# Mutating a nanobody against a DUF305 protein

The target was a DUF305 domain-containing protein from Candidatus Saccharibacteria.

Target sequence: MMDHSAMGMMDEMAGMNSALEGKTGDEFDKAFIEQMIMHHQSAIDMAVPGEKNAQHQELKDLTKAVVSAQTQEIKQMKQWQKDWVYEN

Starting nanobody, numbered sequentially along the chain: QVQLVESGGGLVQAGGSLRLSCAASGIDDDDLSMAWYRQDPGKQRALVARIYVTGSILYDDSVKGRFTISRDNAKNTVHLQMNSLKPEDTAVYYCNARDLKTLEDYWGQGTQVTVSS

Here is the predicted structure of the unmutated complex.
């Protein structure tokens, strides 16, 4: 049986696939961006402890870079939601 | 020019509270993570808490449940609420801001926190 962390990640991926199923056009783009933002936030949360807990400098650097890059992508995707008028 | 202005340090008895504040200026884009570090004599600065651009927060284990980092709506002012203070919390505390894109760190001048027994 998977541990609690692996179980949560599996649930996220299953939810992502379900949310996209059968969608096209604007419905697809809206759903994809919503799901990708959630996925990015999860990856950021996984990487954040690396600043304190990582032993090797290379991993500290990698986790900082992951946080930086994926935060920027979230901001871009949120800007697209505004530009495309996907906000409820 | 980027400036970080800290306030709120001082002398307090064990069990007491202090609230540190830090305001960042000289940056037009507010894409900063902000943090508090501490420095003990002869040691490197150590992370106490960081609040990230997305709102995620990281604490050192020794302060969890006692310290709370928070950010004003303006996003360029960060606070550290320090409760249940212990003598071992005595240190110089530094405000840090880190640019999201460049990962450049900016530092304040530091503020002394002294916790007497």

All structures and binding effects described here were predicted by computation, and none was measured.

## 1. Asp31Leu/Val53Leu

Asp31Leu/Val53Leu was expected to improve binding, and it became the working design. In the binder's CDR2, Val53 had rested against target Thr71, while the longer leucine also reached Lys75. In CDR1, Leu31 gave up the aspartate's salt bridge to target Lys75 and found no lasting partner. Binder Asp30 took over that bridge, and Leu32 settled against target Val67 and Ser68. The added packing may have outweighed the loss of polar bonds from binder Arg50 and Tyr52 to target Glu51.

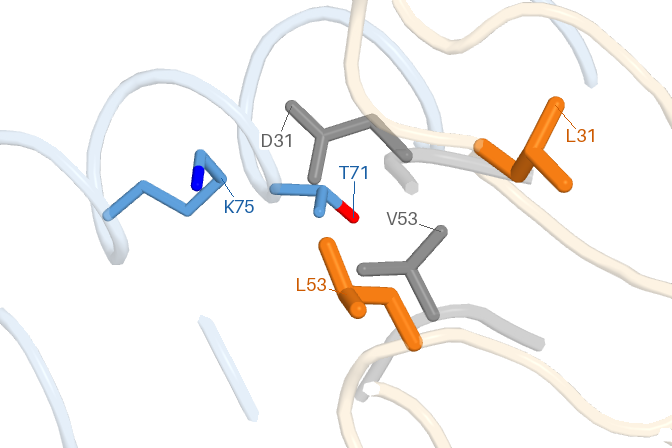
Asp31Leu/Val53Leu beside target Thr71 and Lys75, with old side chains in gray, new ones in orange and target residues in blue. These views use one predicted model apiece and draw its polar contacts as dashes; the text goes by what most predictions agree on, which may be fewer bonds.

## 2. Leu32Thr/Leu100Arg

Assessed against the target, Leu32Thr/Leu100Arg gave a large predicted loss in affinity. Binder Leu32 had covered target Val67, Ser68 and Thr71, while Leu100 in CDR3 had lain along Thr71, Gln72 and Lys75 of the same target helix. The candidate could not be placed reliably. Threonine offers less nonpolar surface, and arginine may have brought an unwelcome positive charge near target Lys75.

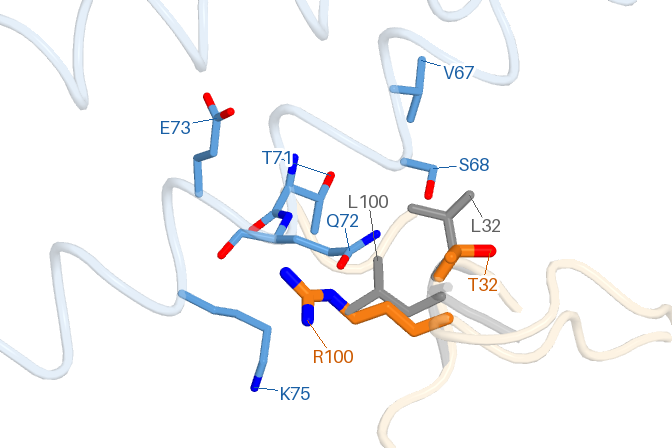
Leu32Thr/Leu100Arg laid onto the working design's pose, with target Val67, Ser68, Thr71, Gln72 and Lys75.

## 3. Leu53Val/Leu100Ile

Taken as a pair, Leu53Val/Leu100Ile appeared to disfavor binding in the model. Binder Val53 only grazed target Thr71, while Ile100 kept the backbone hydrogen bond to target Ser68 and the packing against Thr71 and Gln72. Neither reached target Lys75 as both leucines had, which suggested that covering this lysine mattered.

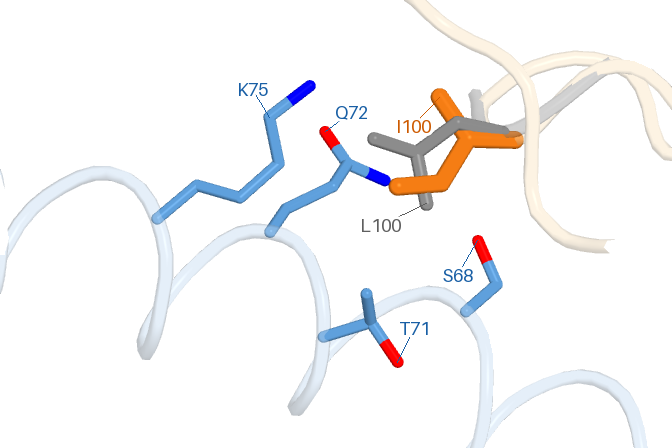
Leu100Ile with target Ser68, Thr71, Gln72 and Lys75.

## 4. Tyr52Met/Ser56Tyr

Modelled with the target, the Tyr52Met/Ser56Tyr candidate was seemingly a much weaker binder. In CDR2, Tyr52 had leaned on target Val48 and Val67, and Ser56 had hydrogen-bonded to target Gln41 and Asp45. No dependable pose emerged. A flexible methionine may have replaced the ring poorly, or the new tyrosine may have crowded a polar site.

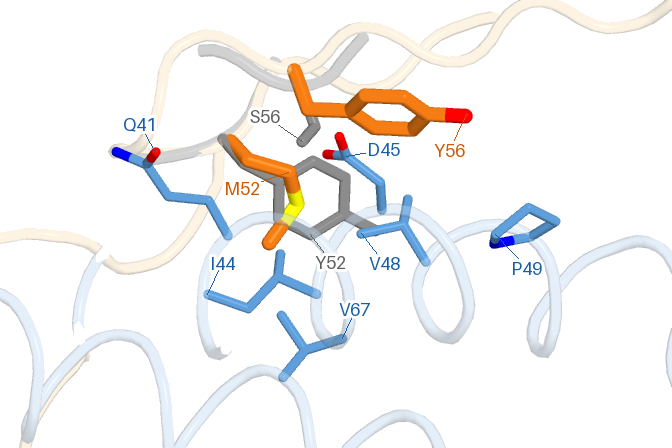
Tyr52Met/Ser56Tyr with target Gln41, Asp45, Val48 and Val67.

## 5. Tyr52Glu/Ser56Ile

Against the working design, Tyr52Glu/Ser56Ile was predicted to lose on binding. The nanobody adopted a different pose, in which Glu52 left the two target valines and hydrogen-bonded to Gln41, close to the like charge of target Asp45. Binder Ile56 traded the serine's hydrogen bonds for packing against target Gln41, Ile74 and Lys78, apparently too little compensation.

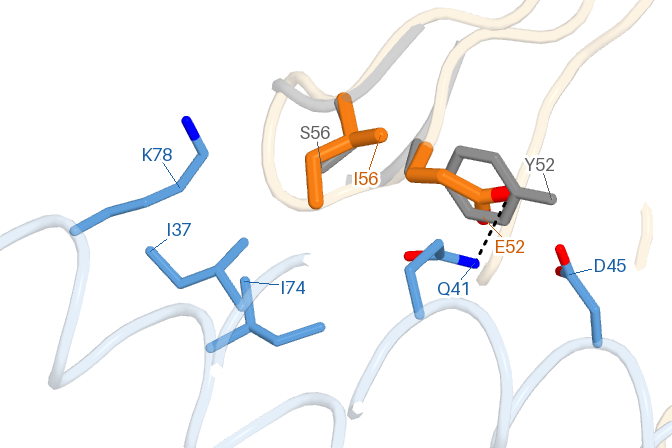
Tyr52Glu/Ser56Ile with target Gln41, Asp45, Ile74 and Lys78, the earlier binder laid onto the new pose.

## 6. Leu32Asp/Leu100Ile

Leu32Asp/Leu100Ile was computed to disfavor complex formation. Binder Asp32 merely brushed target Val67 and Ser68, where leucine had packed, and a carboxylate is generally a poor neighbor for valine. Binder Ile100 added a backbone hydrogen bond to target Gln72 but again missed Lys75. Salt bridges regained from binder Arg50 to target Glu51 and from binder Asp61 to target Lys52 did not rescue the candidate.

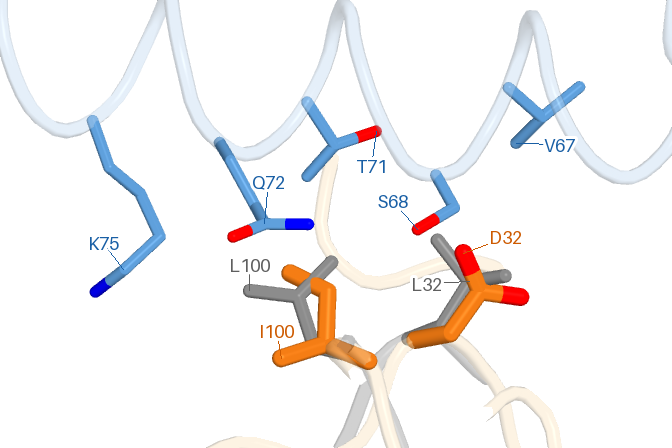
Leu32Asp/Leu100Ile with target Val67, Ser68, Thr71, Gln72 and Lys75.

## 7. Leu32Phe/Tyr52Gln

Leu32Phe/Tyr52Gln was expected to weaken binding greatly. The pose shifted, and binder Phe32 held none of the leucine's contacts. Binder Gln52 lay against target Asp45 and hydrogen-bonded to its backbone, in place of the tyrosine's packing on the valines. Target Thr71 and Lys75 now met binder Leu31 instead of Leu53. Both replaced side chains had touched target Val67, so they may together have fixed the nanobody's position.

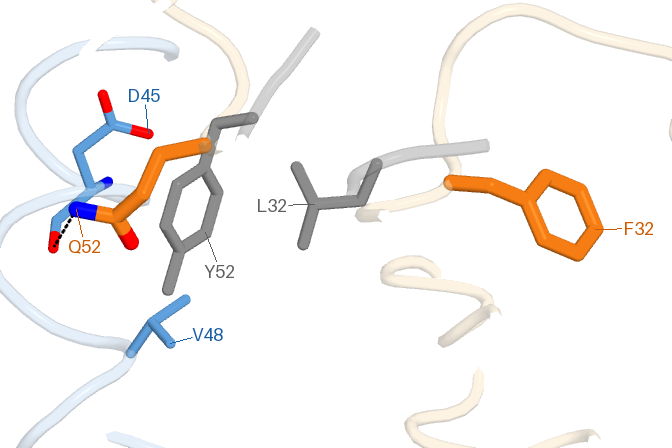
Leu32Phe/Tyr52Gln with target Asp45 and Val48, the earlier binder laid onto the new pose.

## 8. Tyr52Pro/Leu58Asn

For Tyr52Pro/Leu58Asn, the computed result was a large loss in affinity. Both original CDR2 side chains had rested on target Val48, and the candidate found no convincing placement. Proline and asparagine probably stripped away this nonpolar cover, and proline may also have distorted the binder's backbone.

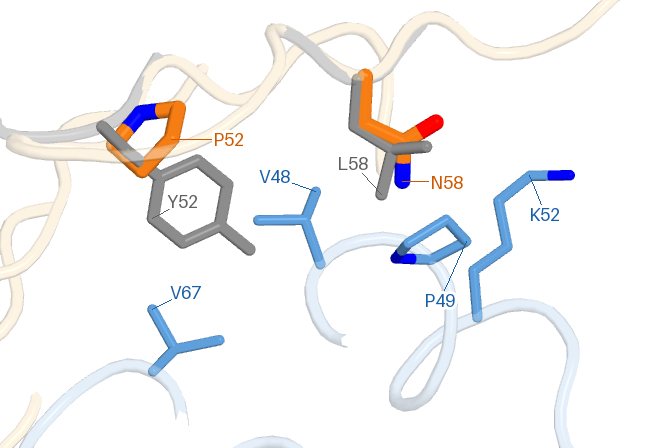
Tyr52Pro/Leu58Asn laid onto the working design's pose, with target Val48, Pro49, Lys52 and Val67.

## 9. Asp30Glu/Leu100Tyr

Taken together, Asp30Glu/Leu100Tyr appeared to disfavor predicted binding strongly. Binder Asp30 and Leu100 had both met target Lys75, the aspartate forming a salt bridge, but the new complex was too uncertain for its contacts to be read. Glutamate kept the charge with a longer reach, and tyrosine added bulk. Either could have spoiled the fit.

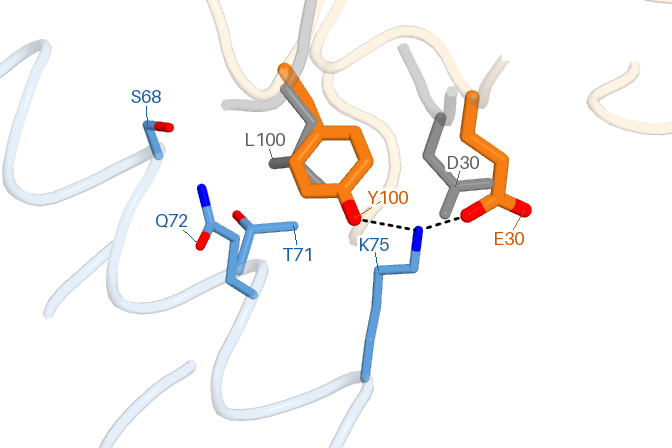
Asp30Glu/Leu100Tyr with target Ser68, Thr71, Gln72 and Lys75.

## 10. Leu53Phe/Leu103Arg

The modelled Leu53Phe/Leu103Arg candidate seemed a far weaker binder. Binder Leu53 had spanned target Thr71 and Lys75, and Leu103 in CDR3 had lain against target Lys64 and Ser68. With no trustworthy pose, the cause remained open. Arginine may have been repelled by target Lys64, or phenylalanine may have been too large for the leucine's place.

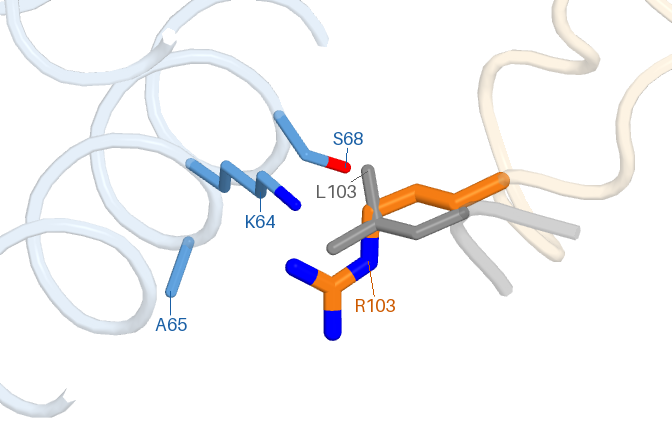
Leu103Arg with target Lys64, Ala65 and Ser68.

## 11. Thr54Gln/Ser56Trp

Compared with the working design, Thr54Gln/Ser56Trp lost heavily on predicted binding. Both small CDR2 residues had hydrogen-bonded to target Gln41, and neither replacement did. Binder Gln54 only skimmed target Thr71, Ile74, Lys75 and Lys78. Binder Trp56 spread over target Gln41, Ile44, Asp45 and Val48 and kept a hydrogen bond to Asp45. The broader contact apparently could not replace a compact polar fit.

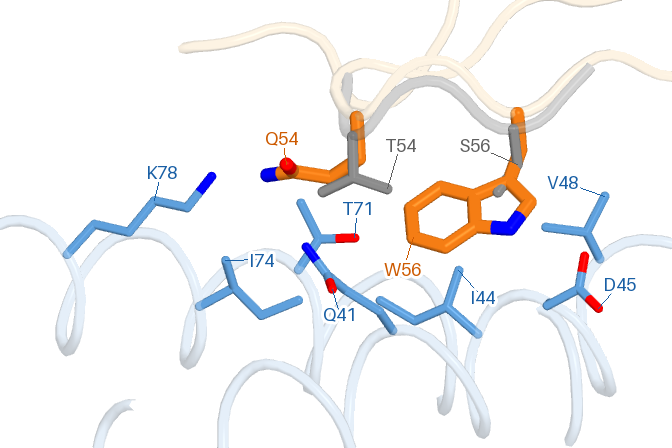
Thr54Gln/Ser56Trp with target Gln41, Ile44, Asp45, Val48, Thr71, Ile74 and Lys78.

## 12. Leu100Gln/Leu103Ser

Leu100Gln/Leu103Ser was predicted to disfavor complex formation severely. Binder Gln100 hydrogen-bonded to target Gln72 and the Ser68 backbone and still touched Thr71, but no longer covered Lys75. Binder Ser103 lost target Lys64 and scarcely reached Ser68. Binder Leu32, Leu53 and Thr54 each lost a contact too. Although polar bonds to target Glu51 and Lys52 returned, nonpolar packing by CDR3 seemed to count for more.

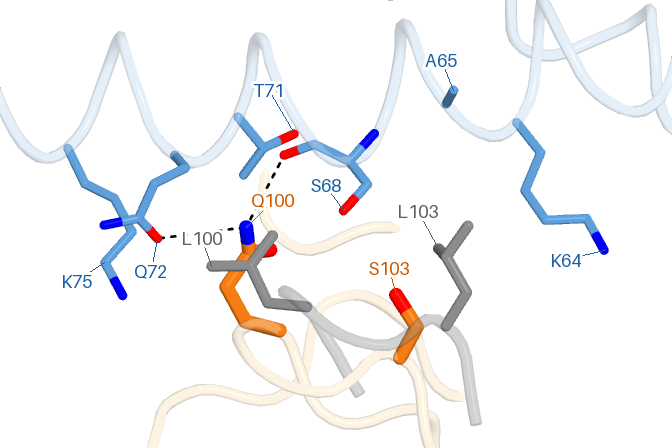
Leu100Gln/Leu103Ser with target Lys64, Ser68, Thr71, Gln72 and Lys75.

## 13. Tyr59Phe/Arg98Trp

Tyr59Phe/Arg98Trp was expected to improve binding, and it became the working design. In CDR3, Arg98 had formed a salt bridge with target Glu51, whereas tryptophan lay against both Glu51 and Lys64 of the target. Binder Arg50 took up that bridge, and binder Asp29 gained one to target Lys75. In CDR2, Phe59 made a backbone hydrogen bond to target Lys52, where tyrosine had made no persistent contact. The indole plausibly added packing while removing a positive charge near target Lys64, though neither mutation was tested alone.

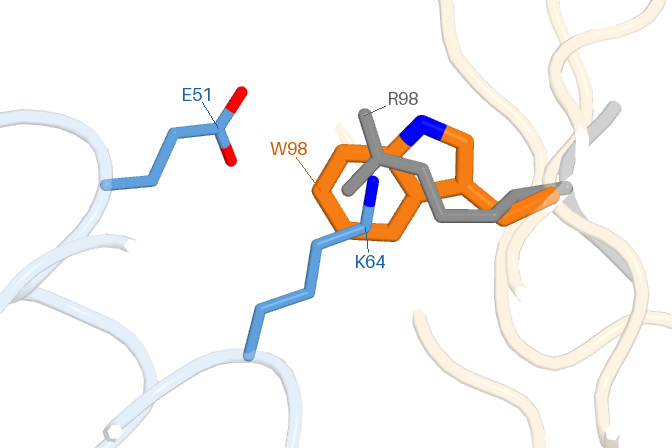
Arg98Trp with target Glu51 and Lys64.

## 14. Leu53Val/Trp98Arg

Evaluated against the target, Leu53Val/Trp98Arg gave a predicted loss in affinity. Binder Val53 again lost target Lys75 and hardly met Thr71. Binder Arg98 recovered its salt bridge to target Glu51 but lacked the ring's packing, and the bridge from binder Asp29 disappeared. Because Leu31 and Phe59 remained, the result indicated that binder Leu53, Trp98 or both contributed to the working design's advantage.

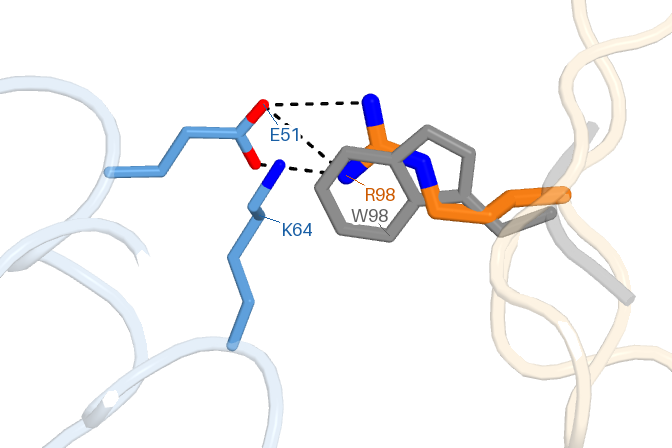
Trp98Arg with target Glu51 and Lys64.

## 15. Leu32Phe/Thr54Asp

In combination, Leu32Phe/Thr54Asp appeared to disfavor modelled binding sharply. Binder Leu32 had fitted against target Val67, Ser68 and Thr71, and binder Thr54 had hydrogen-bonded to target Gln41. No credible complex was obtained. Phenylalanine may have been too bulky, consistent with candidate 7, and aspartate may have brought negative charge too near target Asp45.

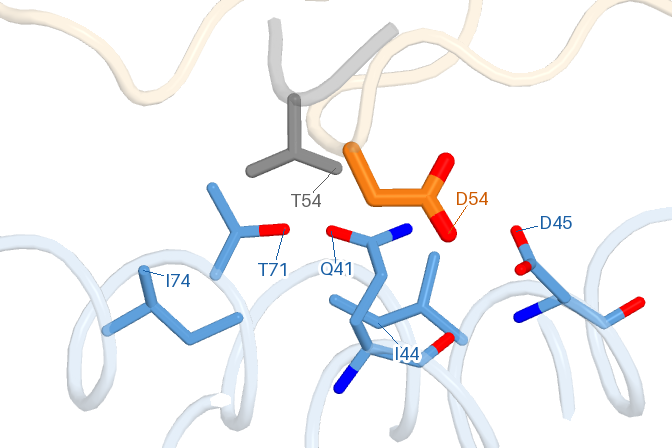
Thr54Asp laid onto the working design's pose, with target Gln41, Ile44, Asp45, Thr71 and Ile74.

## 16. Leu53Asp/Leu58Lys

Modelled with the target, Leu53Asp/Leu58Lys was seemingly a much weaker binder. In the working design, Leu53 had covered target Thr71 and Lys75, and Leu58 had come to lie against target Glu51 and Lys52. Each new charge had a possible opposite partner nearby, yet no reliable pose resulted. These sites may have depended more on contact with the hydrocarbon stems of the target side chains than on charge pairing.

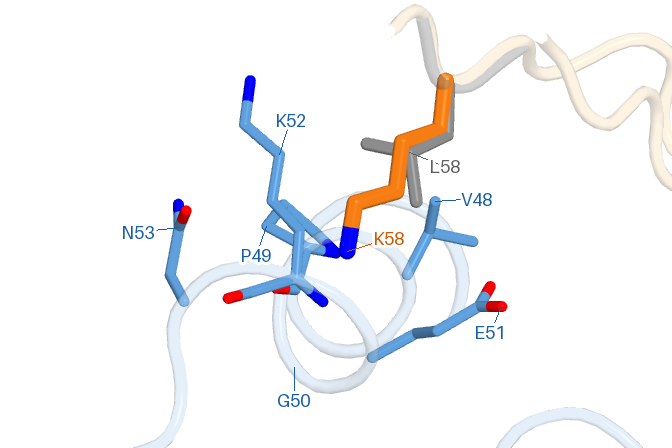
Leu58Lys laid onto the working design's pose, with target Val48, Glu51 and Lys52.

## The resulting design

The best design overall was candidate 13, which carried Asp31Leu/Val53Leu/Tyr59Phe/Arg98Trp. It was predicted to bind far better than the starting nanobody, and its interface was modelled with moderate confidence.

Final sequence: QVQLVESGGGLVQAGGSLRLSCAASGIDDDLLSMAWYRQDPGKQRALVARIYLTGSILFDDSVKGRFTISRDNAKNTVHLQMNSLKPEDTAVYYCNAWDLKTLEDYWGQGTQVTVSS

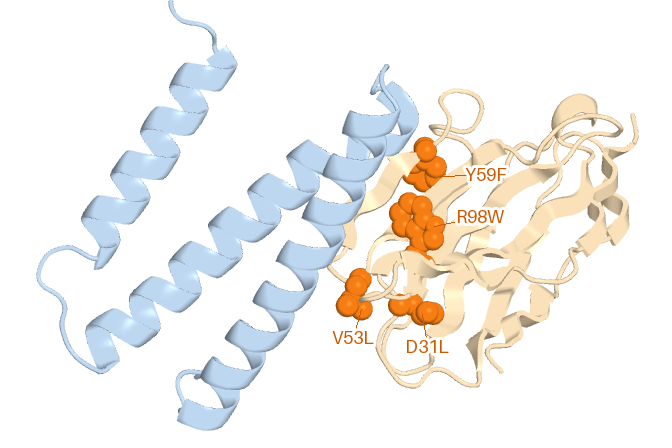
The whole final complex, with the target in pale blue, the binder in pale orange and side chains that differ from the start as orange spheres.

## What the target favored

The predictions favored nonpolar cover along the target helix from Lys64 to Lys75, supplied by binder leucines 32, 53, 100 and 103. Two binder rings linked this helix to the other contacted stretch: Tyr52 across target Val48 and Val67, and Trp98 across target Glu51 and Lys64. Binder Leu58 extended the packing to target Glu51 and Lys52.

Around this core, the models preferred small hydroxyl side chains at binder positions 54 and 56, facing target Gln41 and Asp45. Binder Asp29 and Asp30 paired with target Lys75, binder Arg50 with target Glu51, and binder Asp61 with target Lys52. The last two bridges also formed in candidates predicted to be weaker, so they were poor guides by themselves.

Because mutations came in pairs, each positional preference remained an inference. Within that limit, the predictions argued against making the core leucines polar, charged, β-branched or aromatic, against replacing binder Tyr52, and against adding bulk or charge at binder positions 54 and 56.